Target, a DUF4242 domain-containing protein from a Chloroflexota bacterium: MLGDTTPGFSTGLSTLPDSLARRSAHNGRSVSLFIVDRIIPGLTVQQLGIAQHAMVESARRLGGNGARIRYIRSTLIPAQSRCLCLFEADHRNLVRTVNETAQFPFSRIDEALELATPLTVTAT

Starting binder, a nanobody numbered sequentially rather than by an antibody scheme: QVQLQESGGGLVQAGGSLRLSCAASGTISSIYIAGWYRQAPGKQREWVAGILSGGYIAYADFVKGRFTISRDNAKNTVFLQMNSLKPEDTAVYYCNRFVFTPRGFLNPWGKGTQVTVSS

Predicted structure:
Amino acid sequence: MLGDTTPGFSTGLSTLPDSLARRSAHNGRSVSLFIVDRIIPGLTVQQLGIAQHAMVESARRLGGNGARIRYIRSTLIPAQSRCLCLFEADHRNLVRTVNETAQFPFSRIDEALELATPLTVTAT
Amino acid sequence: QVQLQESGGGLVQAGGSLRLSCAASGTISSIYIAGWYRQAPGKQREWVAGILSGGYIAYADFVKGRFTISRDNAKNTVFLQMNSLKPEDTAVYYCNRFVFTPRGFLNPWGKGTQVTVSS
């Protein structure tokens, strides 16, 4: 019988093998992921959508000038009035530039890793 | 501490035009998200158009090509030019401005202005 011994990933980011961490790529070269964290009480989904489009356009313009940066997605947590915006970029400063150009305030920018969903082994 | 005043509503025949204005007064910030919303009787308030302080503009799908949002930052005023009006555009139109300040956020609404489009 083959047991699935893969543990949960809840506390093990610092102990994960590099092969399990997803790295972003741009033009075949590795880039880093960044999360822009902002808490903006009272912001509606429609207002956030306007700001999201501004961030996408700012990143596209900067990327068109040769900088390695791309907006990926935003995740809204309505109960916390909180939006987490995911970018890939060479440097934190590129992410800051995009957000400042869009004039969309933020609390902090952190480098991030994404983990893929584990595969389940099925015995026959 | 930010007050918004809409103006420019009224009665117009289908195919006509109106220009709405939203003047802001009080504590003014250079960083904001402004928008127009509308609410017909018995319906939910819906977003119409928006503009960021940085100049990016967006519209709801149903108003593309007919309405234009613009602004005059020196007068702290946002406009909605409404052309080719249809009876289904009849609603109270509200402006809103989400304002970013060093101490927090303000999200005032105007009192609304009635737009009535007759067939």
């Amino acid at each position: 019988m083959l047991g699935d011994t893969t543990p949960g990933f809840s506390t093990g980011l610092s102990t994960l093998p590099d092969s399990l961490a997803r790295r972003s790529a741009h033009n075949g070269r590795s880039v880093s992921l960044f999360i822009v964290d902002r808490i903006i009480p009272g912001l509606t989904v429609q207002q956030l959508g306007i700001a999201q489009h501004a961030m996408v356009e700012s990143a596209r313009r900067l990327g068109g000038n040769g900088a390695r940066i791309r907006y990926i997605r935003s995740t809204l947590i309505p109960a916390q009035s909180r939006c987490l915006c995911l970018f890939e970029a060479d440097h934190r400063n590129l992410v800051r530039t995009v957000n400042e150009t869009a004039q969309f305030p933020f609390s902090r920018i952190d480098e991030a890793l994404e983990l893929a969903t584990p595969l389940t082994v099925t015995a026959t | 501490q930010v007050q918004l005043q809409e103006s420019g509503g009224g009665l117009v025949q289908a195919g006509g035009s109106l220009r709405l204005s939203c003047a802001a007064s009080g504590t003014i910030s250079s960083i904001y998200i402004a928008g127009w919303y509308r609410q017909a009787p018995g319906k939910q308030r819906e977003w119409v158009a928006g503009i960021l302080s940085g100049g990016y503009i967006a519209y709801a799908d149903f108003v593309k090509g007919r309405f234009t949002i613009s602004r005059d930052n020196a007068k702290n005023t946002v406009f909605l030019q409404m052309n080719s009006l249809k009876p289904e555009d009849t609603a109270v139109y509200y402006c809103n401005r989400f304002v970013f300040t060093p101490r927090g956020f303000l999200n005032p609404w105007g009192k609304g202005t009635q737009v009535t489009v007759s067939s």

The site spans three target patches: Ile40 to Leu43, helical residues from Gln46 to Ala54, and a loop from Gln103 to Pro105. The binder meets them with its three variable loops (CDR1, CDR2 and CDR3) and framework Trp47. All structures and binding effects here are computed, not measured.

## Trial 1

In the I33N, F98I variant, predicted recognition of the target is far poorer than at the start. Originally, CDR1 Ile33 touches target Gln47 and Ile50, while CDR3 Phe98 covers target Ile40 to Leu43 and Gln47. No reliable pose emerges, so lost packing is only a possible cause.

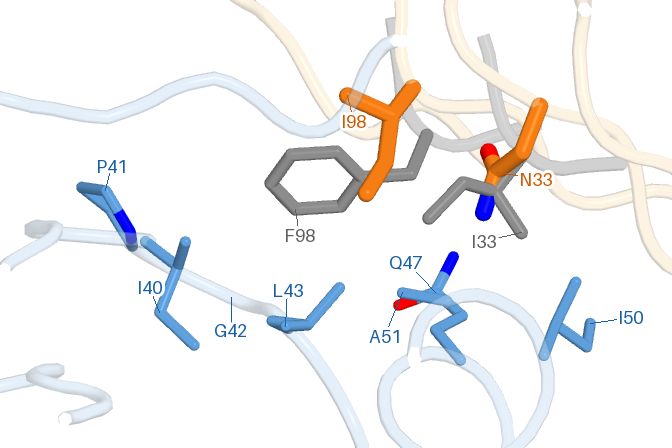
I33N and F98I near target Ile40, Gln47 and Ile50, with old side chains gray, new ones orange and target residues blue. The close-ups each come from a single predicted structure, whose polar contacts are dashed; the text goes by what most predictions agree on, which may be fewer bonds.

## Trial 2

Variant I33V, G54E is predicted to lower affinity sharply. Valine shortens the binder's reach toward target Ile50, and glutamate puts charge in CDR2, where glycine grazed target Gln103. The pose is too uncertain to blame either.

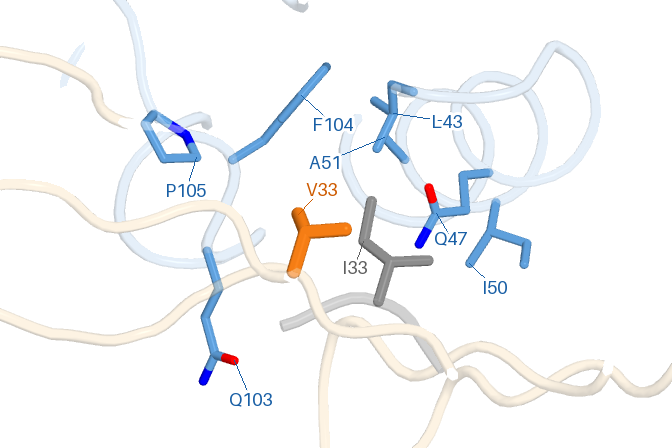
I33V near target Gln47 and Ile50.

## Trial 3

The prediction is that N96S with F100W weakens binding. In CDR3, Asn96 hydrogen-bonds to target Gln47, and Phe100 rests against target Ile40, Phe104 and Pro105. Serine may be too short or tryptophan too bulky, but no dependable pose confirms this.

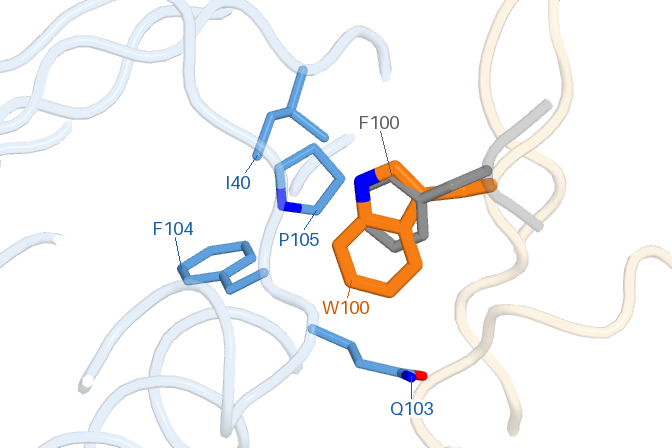
F100W near target Ile40, Phe104 and Pro105.

## Trial 4

For I33L, L52F and F100Y, the model gives impaired binding. All three reshape hydrophobic contacts, including that of CDR2 Leu52 with target Ile50 and Ala51. The variant cannot be placed confidently, and the start remains the best design so far.

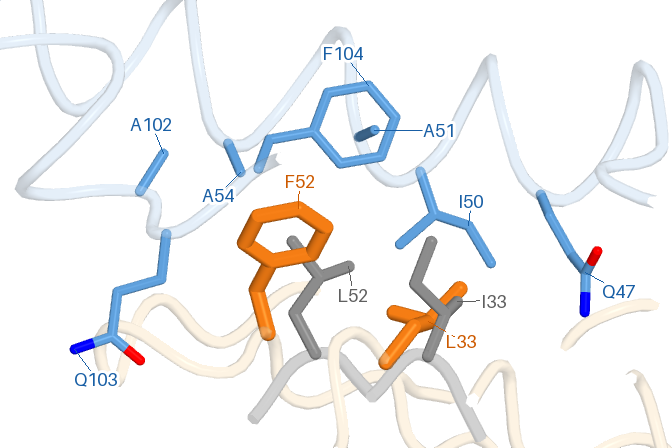
I33L and L52F near target Gln47, Ile50 and Ala51.

## Trial 5

The L52N, Y56I variant is a far better predicted binder than the start. Binder Asn52 trades leucine's packing for a hydrogen bond to the target's Ala102 backbone. In CDR2, Ile56 keeps tyrosine's contacts with target His53 and Ala54 and adds Glu57, while binder Ile31 gains target Gln103. Smaller side chains may seat the loop better. Both changes carry forward.

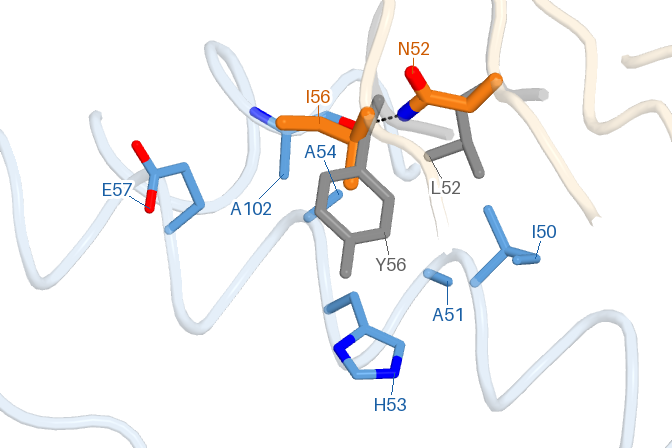
L52N and Y56I near target His53, Ala54, Glu57 and Ala102.

## Trial 6

Our model suggests that S30E with I56V enhances recognition. CDR1 Ser30 only brushed target Gln103, and glutamate makes no lasting contact. Binder Val56 keeps target His53 and Ala54 but loses Glu57, while binder Asn52 gains target Ile50. These shifts do not clearly explain the gain. Both changes are kept.

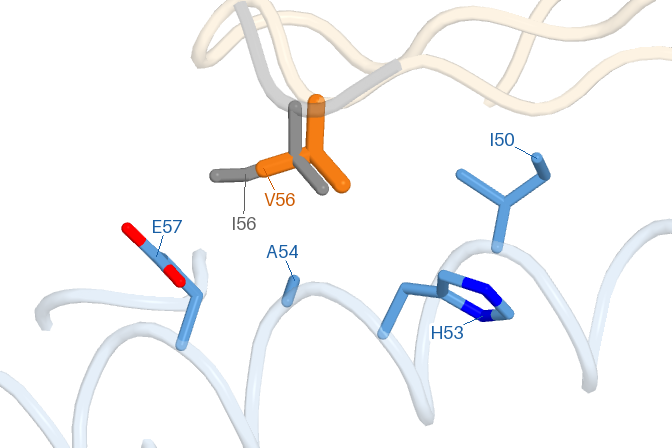
I56V near target His53, Ala54 and Glu57.

## Trial 7

In the I31N, V56I, F98R variant, predicted recognition is better again. Binder Asn31 loses target Pro105 but keeps Gln103 and hydrogen-bonds to its backbone. Ile56 touches the same residues as valine did.

Binder Arg98, like phenylalanine, packs against target Ile40 and Gln47. It loses Leu43 but hydrogen-bonds to Gln47 and the Pro41 and Gly42 backbone. Arginine plausibly suits this spot because its stem can pack while its tip donates to exposed carbonyls.

Binder Asn52 and Asn107 lose their bonds to the target backbone, and binder Phe105 shifts from target Pro41 to Pro105. All three changes carry forward, with their individual shares unknown.

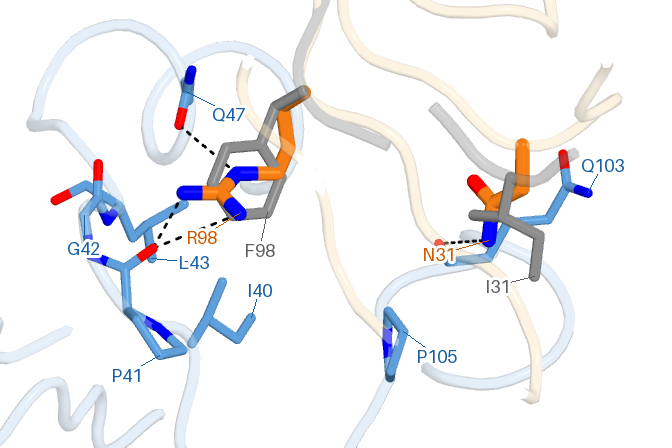
I31N and F98R near target Pro41, Gly42, Gln47 and Gln103.

## Trial 8

Variant I56V, I57H, N107Y is predicted to lower affinity sharply, with no trustworthy pose. Valine at 56 was tolerated earlier, so suspicion falls on the others. Binder Ile57 only skimmed target Ile50 and His53, whereas CDR3 Asn107 hydrogen-bonded to target Gln47, a bond the much longer tyrosine may not reproduce.

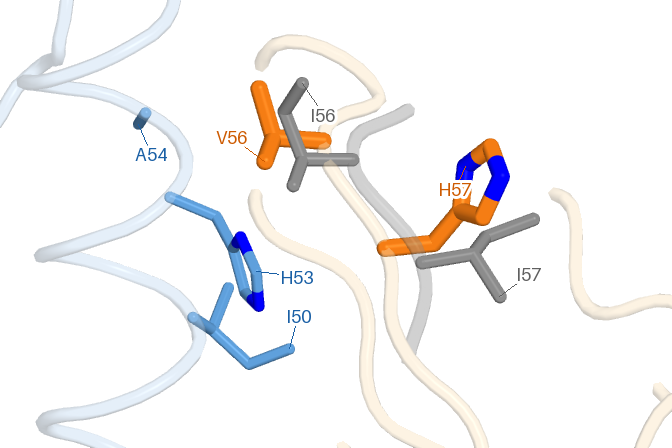
I56V and I57H near target Ile50, His53 and Ala54.

## Trial 9

The expectation is that A58Y with R98S greatly weakens binding. Tyrosine adds bulk where CDR2 Ala58 lightly touched target Ile50 and His53, and serine is probably too short for Arg98's hydrogen bonds. The pose is unresolved.

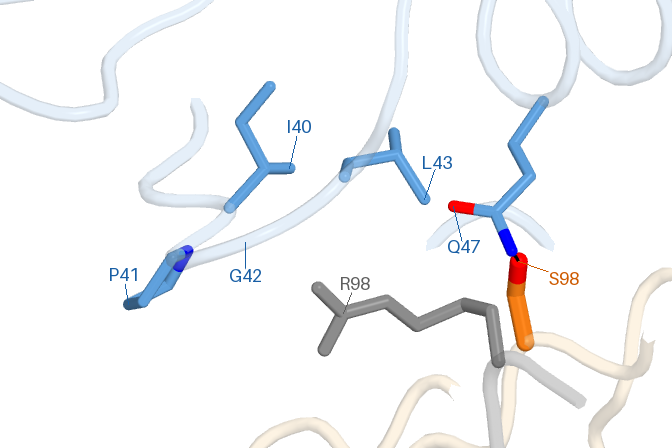
R98S near target Pro41, Gly42 and Gln47.

## Trial 10

For I56L with R98I, modelled binding is badly impaired. Binder Leu56 adds target Ile50, but Ile98 only packs against target Gln47, and binder Phe100 loses target Ile40. Binder Asn107 takes over bonds to the target's Pro41 and Gly42 backbone, apparently without compensating for arginine.

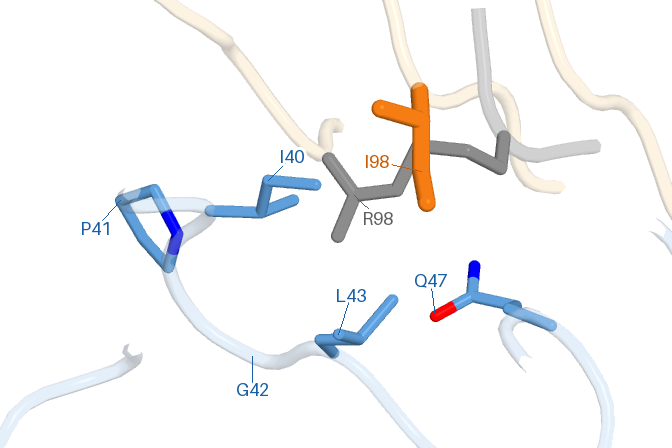
R98I near target Ile40, Pro41, Gly42 and Gln47.

## Trial 11

The R98F, F100Y variant is a far worse predicted binder than the best design so far. Binder Phe98 packs against target Ile40, Leu43 and Gln47, but its ring cannot replace arginine's hydrogen bonds. Binder Tyr100 keeps only target Pro105, suggesting that its hydroxyl fits poorly beside the hydrophobic Ile40 and Phe104.

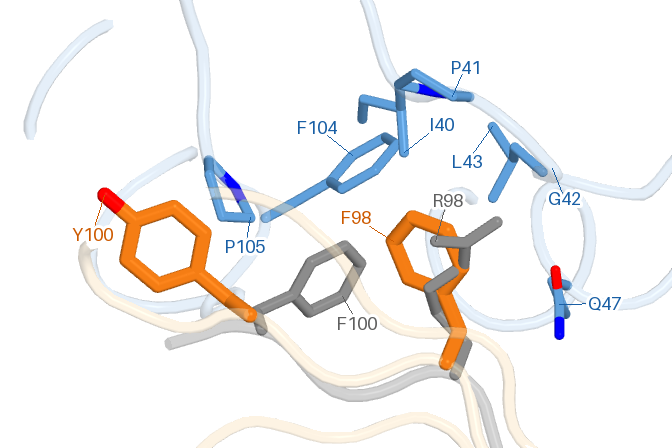
R98F and F100Y near target Ile40, Gln47, Phe104 and Pro105.

## Trial 12

Our model suggests that G54A, I56Y and R98F together strongly hinder recognition. Binder Ala54 gains packing and a backbone hydrogen bond with target Gln103, and Tyr56 trades target His53 for Glu57. Phe98 packs broadly, but arginine's hydrogen bonds vanish, as do those of binder Asn31 and Asn107. Wider packing does not appear to replace these polar contacts.

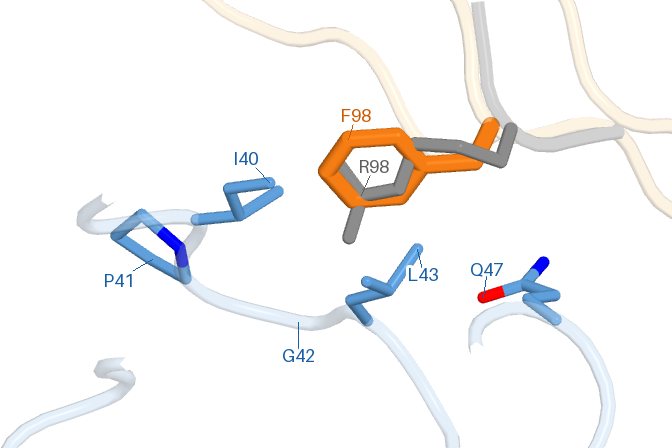
R98F near target Ile40 to Leu43 and Gln47.

## Trial 13

In the R98T, F100L variant, predicted recognition is far poorer. Both CDR3 side chains shrink, possibly losing their hold around target Ile40, which both previously touched. There is no reliable pose to check.

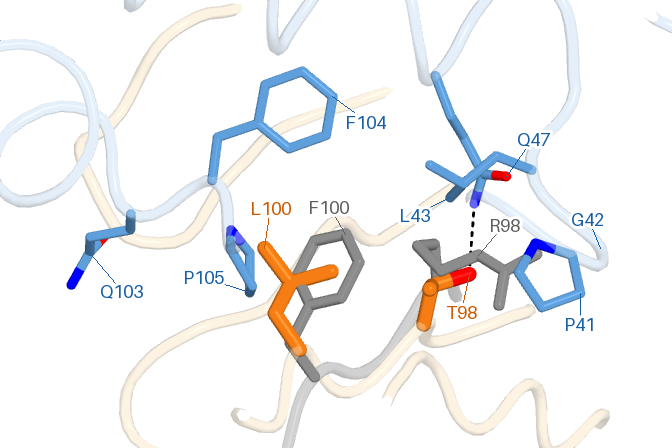
R98T and F100L near target Gly42, Gln47, Phe104 and Pro105.

## Trial 14

Variant F105M, N107I is predicted to lower affinity steeply. Flexible methionine replaces the CDR3 ring that lay against target Ile40 and Pro105, and isoleucine's side chain cannot hydrogen-bond to target Gln47. Either could matter, but the pose is uncertain.

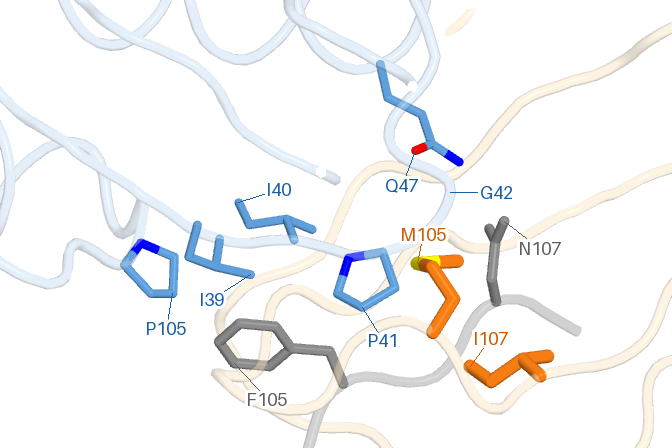
F105M and N107I, laid onto the earlier design's pose, near target Ile40, Gln47 and Pro105.

## Trial 15

The prediction is that G50L with S53R greatly weakens binding. In CDR2, Gly50 scarcely met target Ile50, whereas leucine packs against Gln46, Gln47 and Ile50. Binder Arg53 finds no stable partner where serine grazed target Gln103. Binder Asn96 and Arg98 both lose their bonds to target Gln47, and Phe100 loses target Phe104, so the added bulk may displace useful contacts.

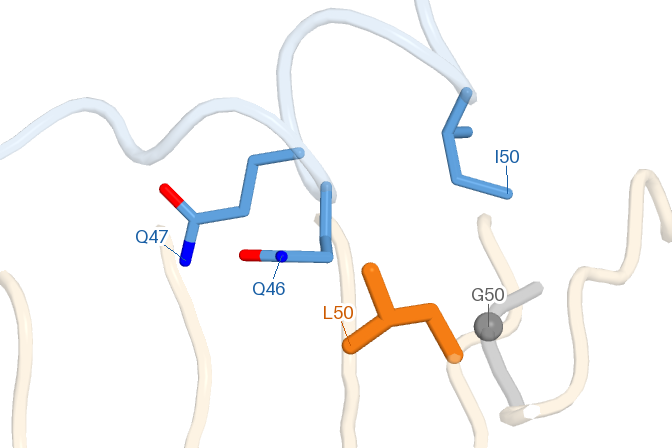
G50L near target Gln46, Gln47 and Ile50.

## Trial 16

For S53F with N96D, modelled binding is severely impaired, with no convincing pose. Phenylalanine might crowd the target's Gln103 loop. Aspartate keeps asparagine's shape but adds charge and cannot donate a side-chain hydrogen bond to target Gln47.

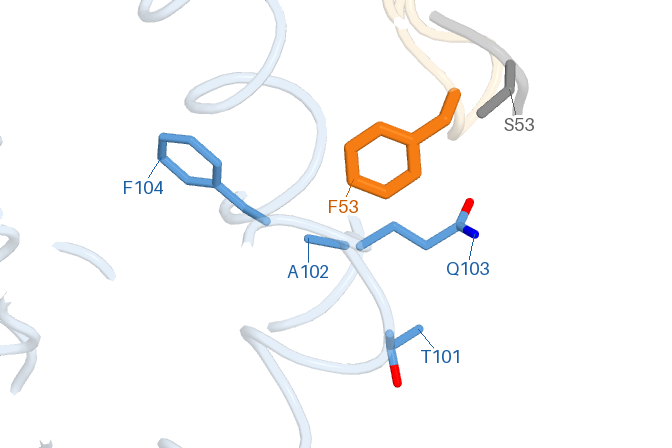
S53F, laid onto the earlier design's pose, near target Ala102 and Gln103.

## Trial 17

The N31G, F105P variant is a far worse predicted binder than the best design so far. Binder Gly31 loses the hydrogen bond to target Gln103, and the new proline abandons target Ile40 and Pro105. Binder Phe100 also loses target Ile40, while Arg98 and Asn107 lose their bonds to target Gln47, perhaps because proline distorts CDR3.

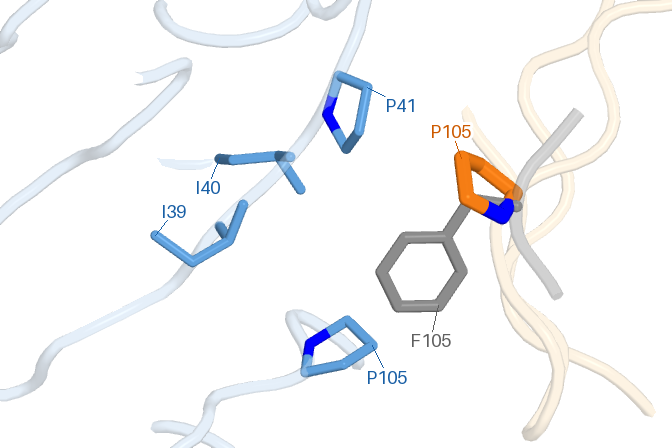
F105P near target Ile40, Pro41 and Pro105.

## What the predictions favor

The best design overall comes from trial 7 and differs from the start by S30E, I31N, L52N, Y56I and F98R. Its interface is confidently modelled, and its predicted binding is far better.

Final binder: QVQLQESGGGLVQAGGSLRLSCAASGTISENYIAGWYRQAPGKQREWVAGINSGGIIAYADFVKGRFTISRDNAKNTVFLQMNSLKPEDTAVYYCNRRVFTPRGFLNPWGKGTQVTVSS

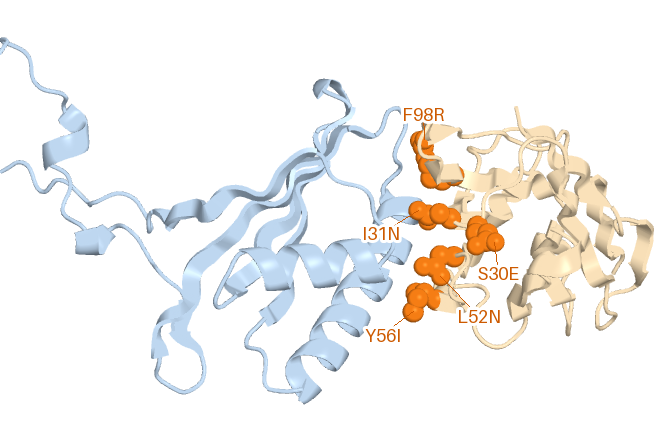
The final complex, with the target pale blue, the binder pale orange and changed side chains as orange spheres.

The predictions favor hydrogen bonds flanked by well-fitted hydrophobic side chains. Binder Asn96, Arg98 and Asn107 converge on target Gln47, with arginine also reaching the Pro41 and Gly42 backbone, and binder Asn31 bonds to the target's Gln103 backbone. Binder Phe100 and Phe105 cover target Ile40 and Pro105. Along the target helix, binder Ile33 and Asn52 meet Ile50, Trp47 meets Gln46, and a compact isoleucine or valine at 56 suits His53 and Ala54.

Because changes always came in groups, each preference is an inference. The predictions argue against replacing binder Arg98, removing the asparagines around target Gln47, altering the phenylalanines at 100 and 105, or adding bulk at binder positions 50, 53 and 58.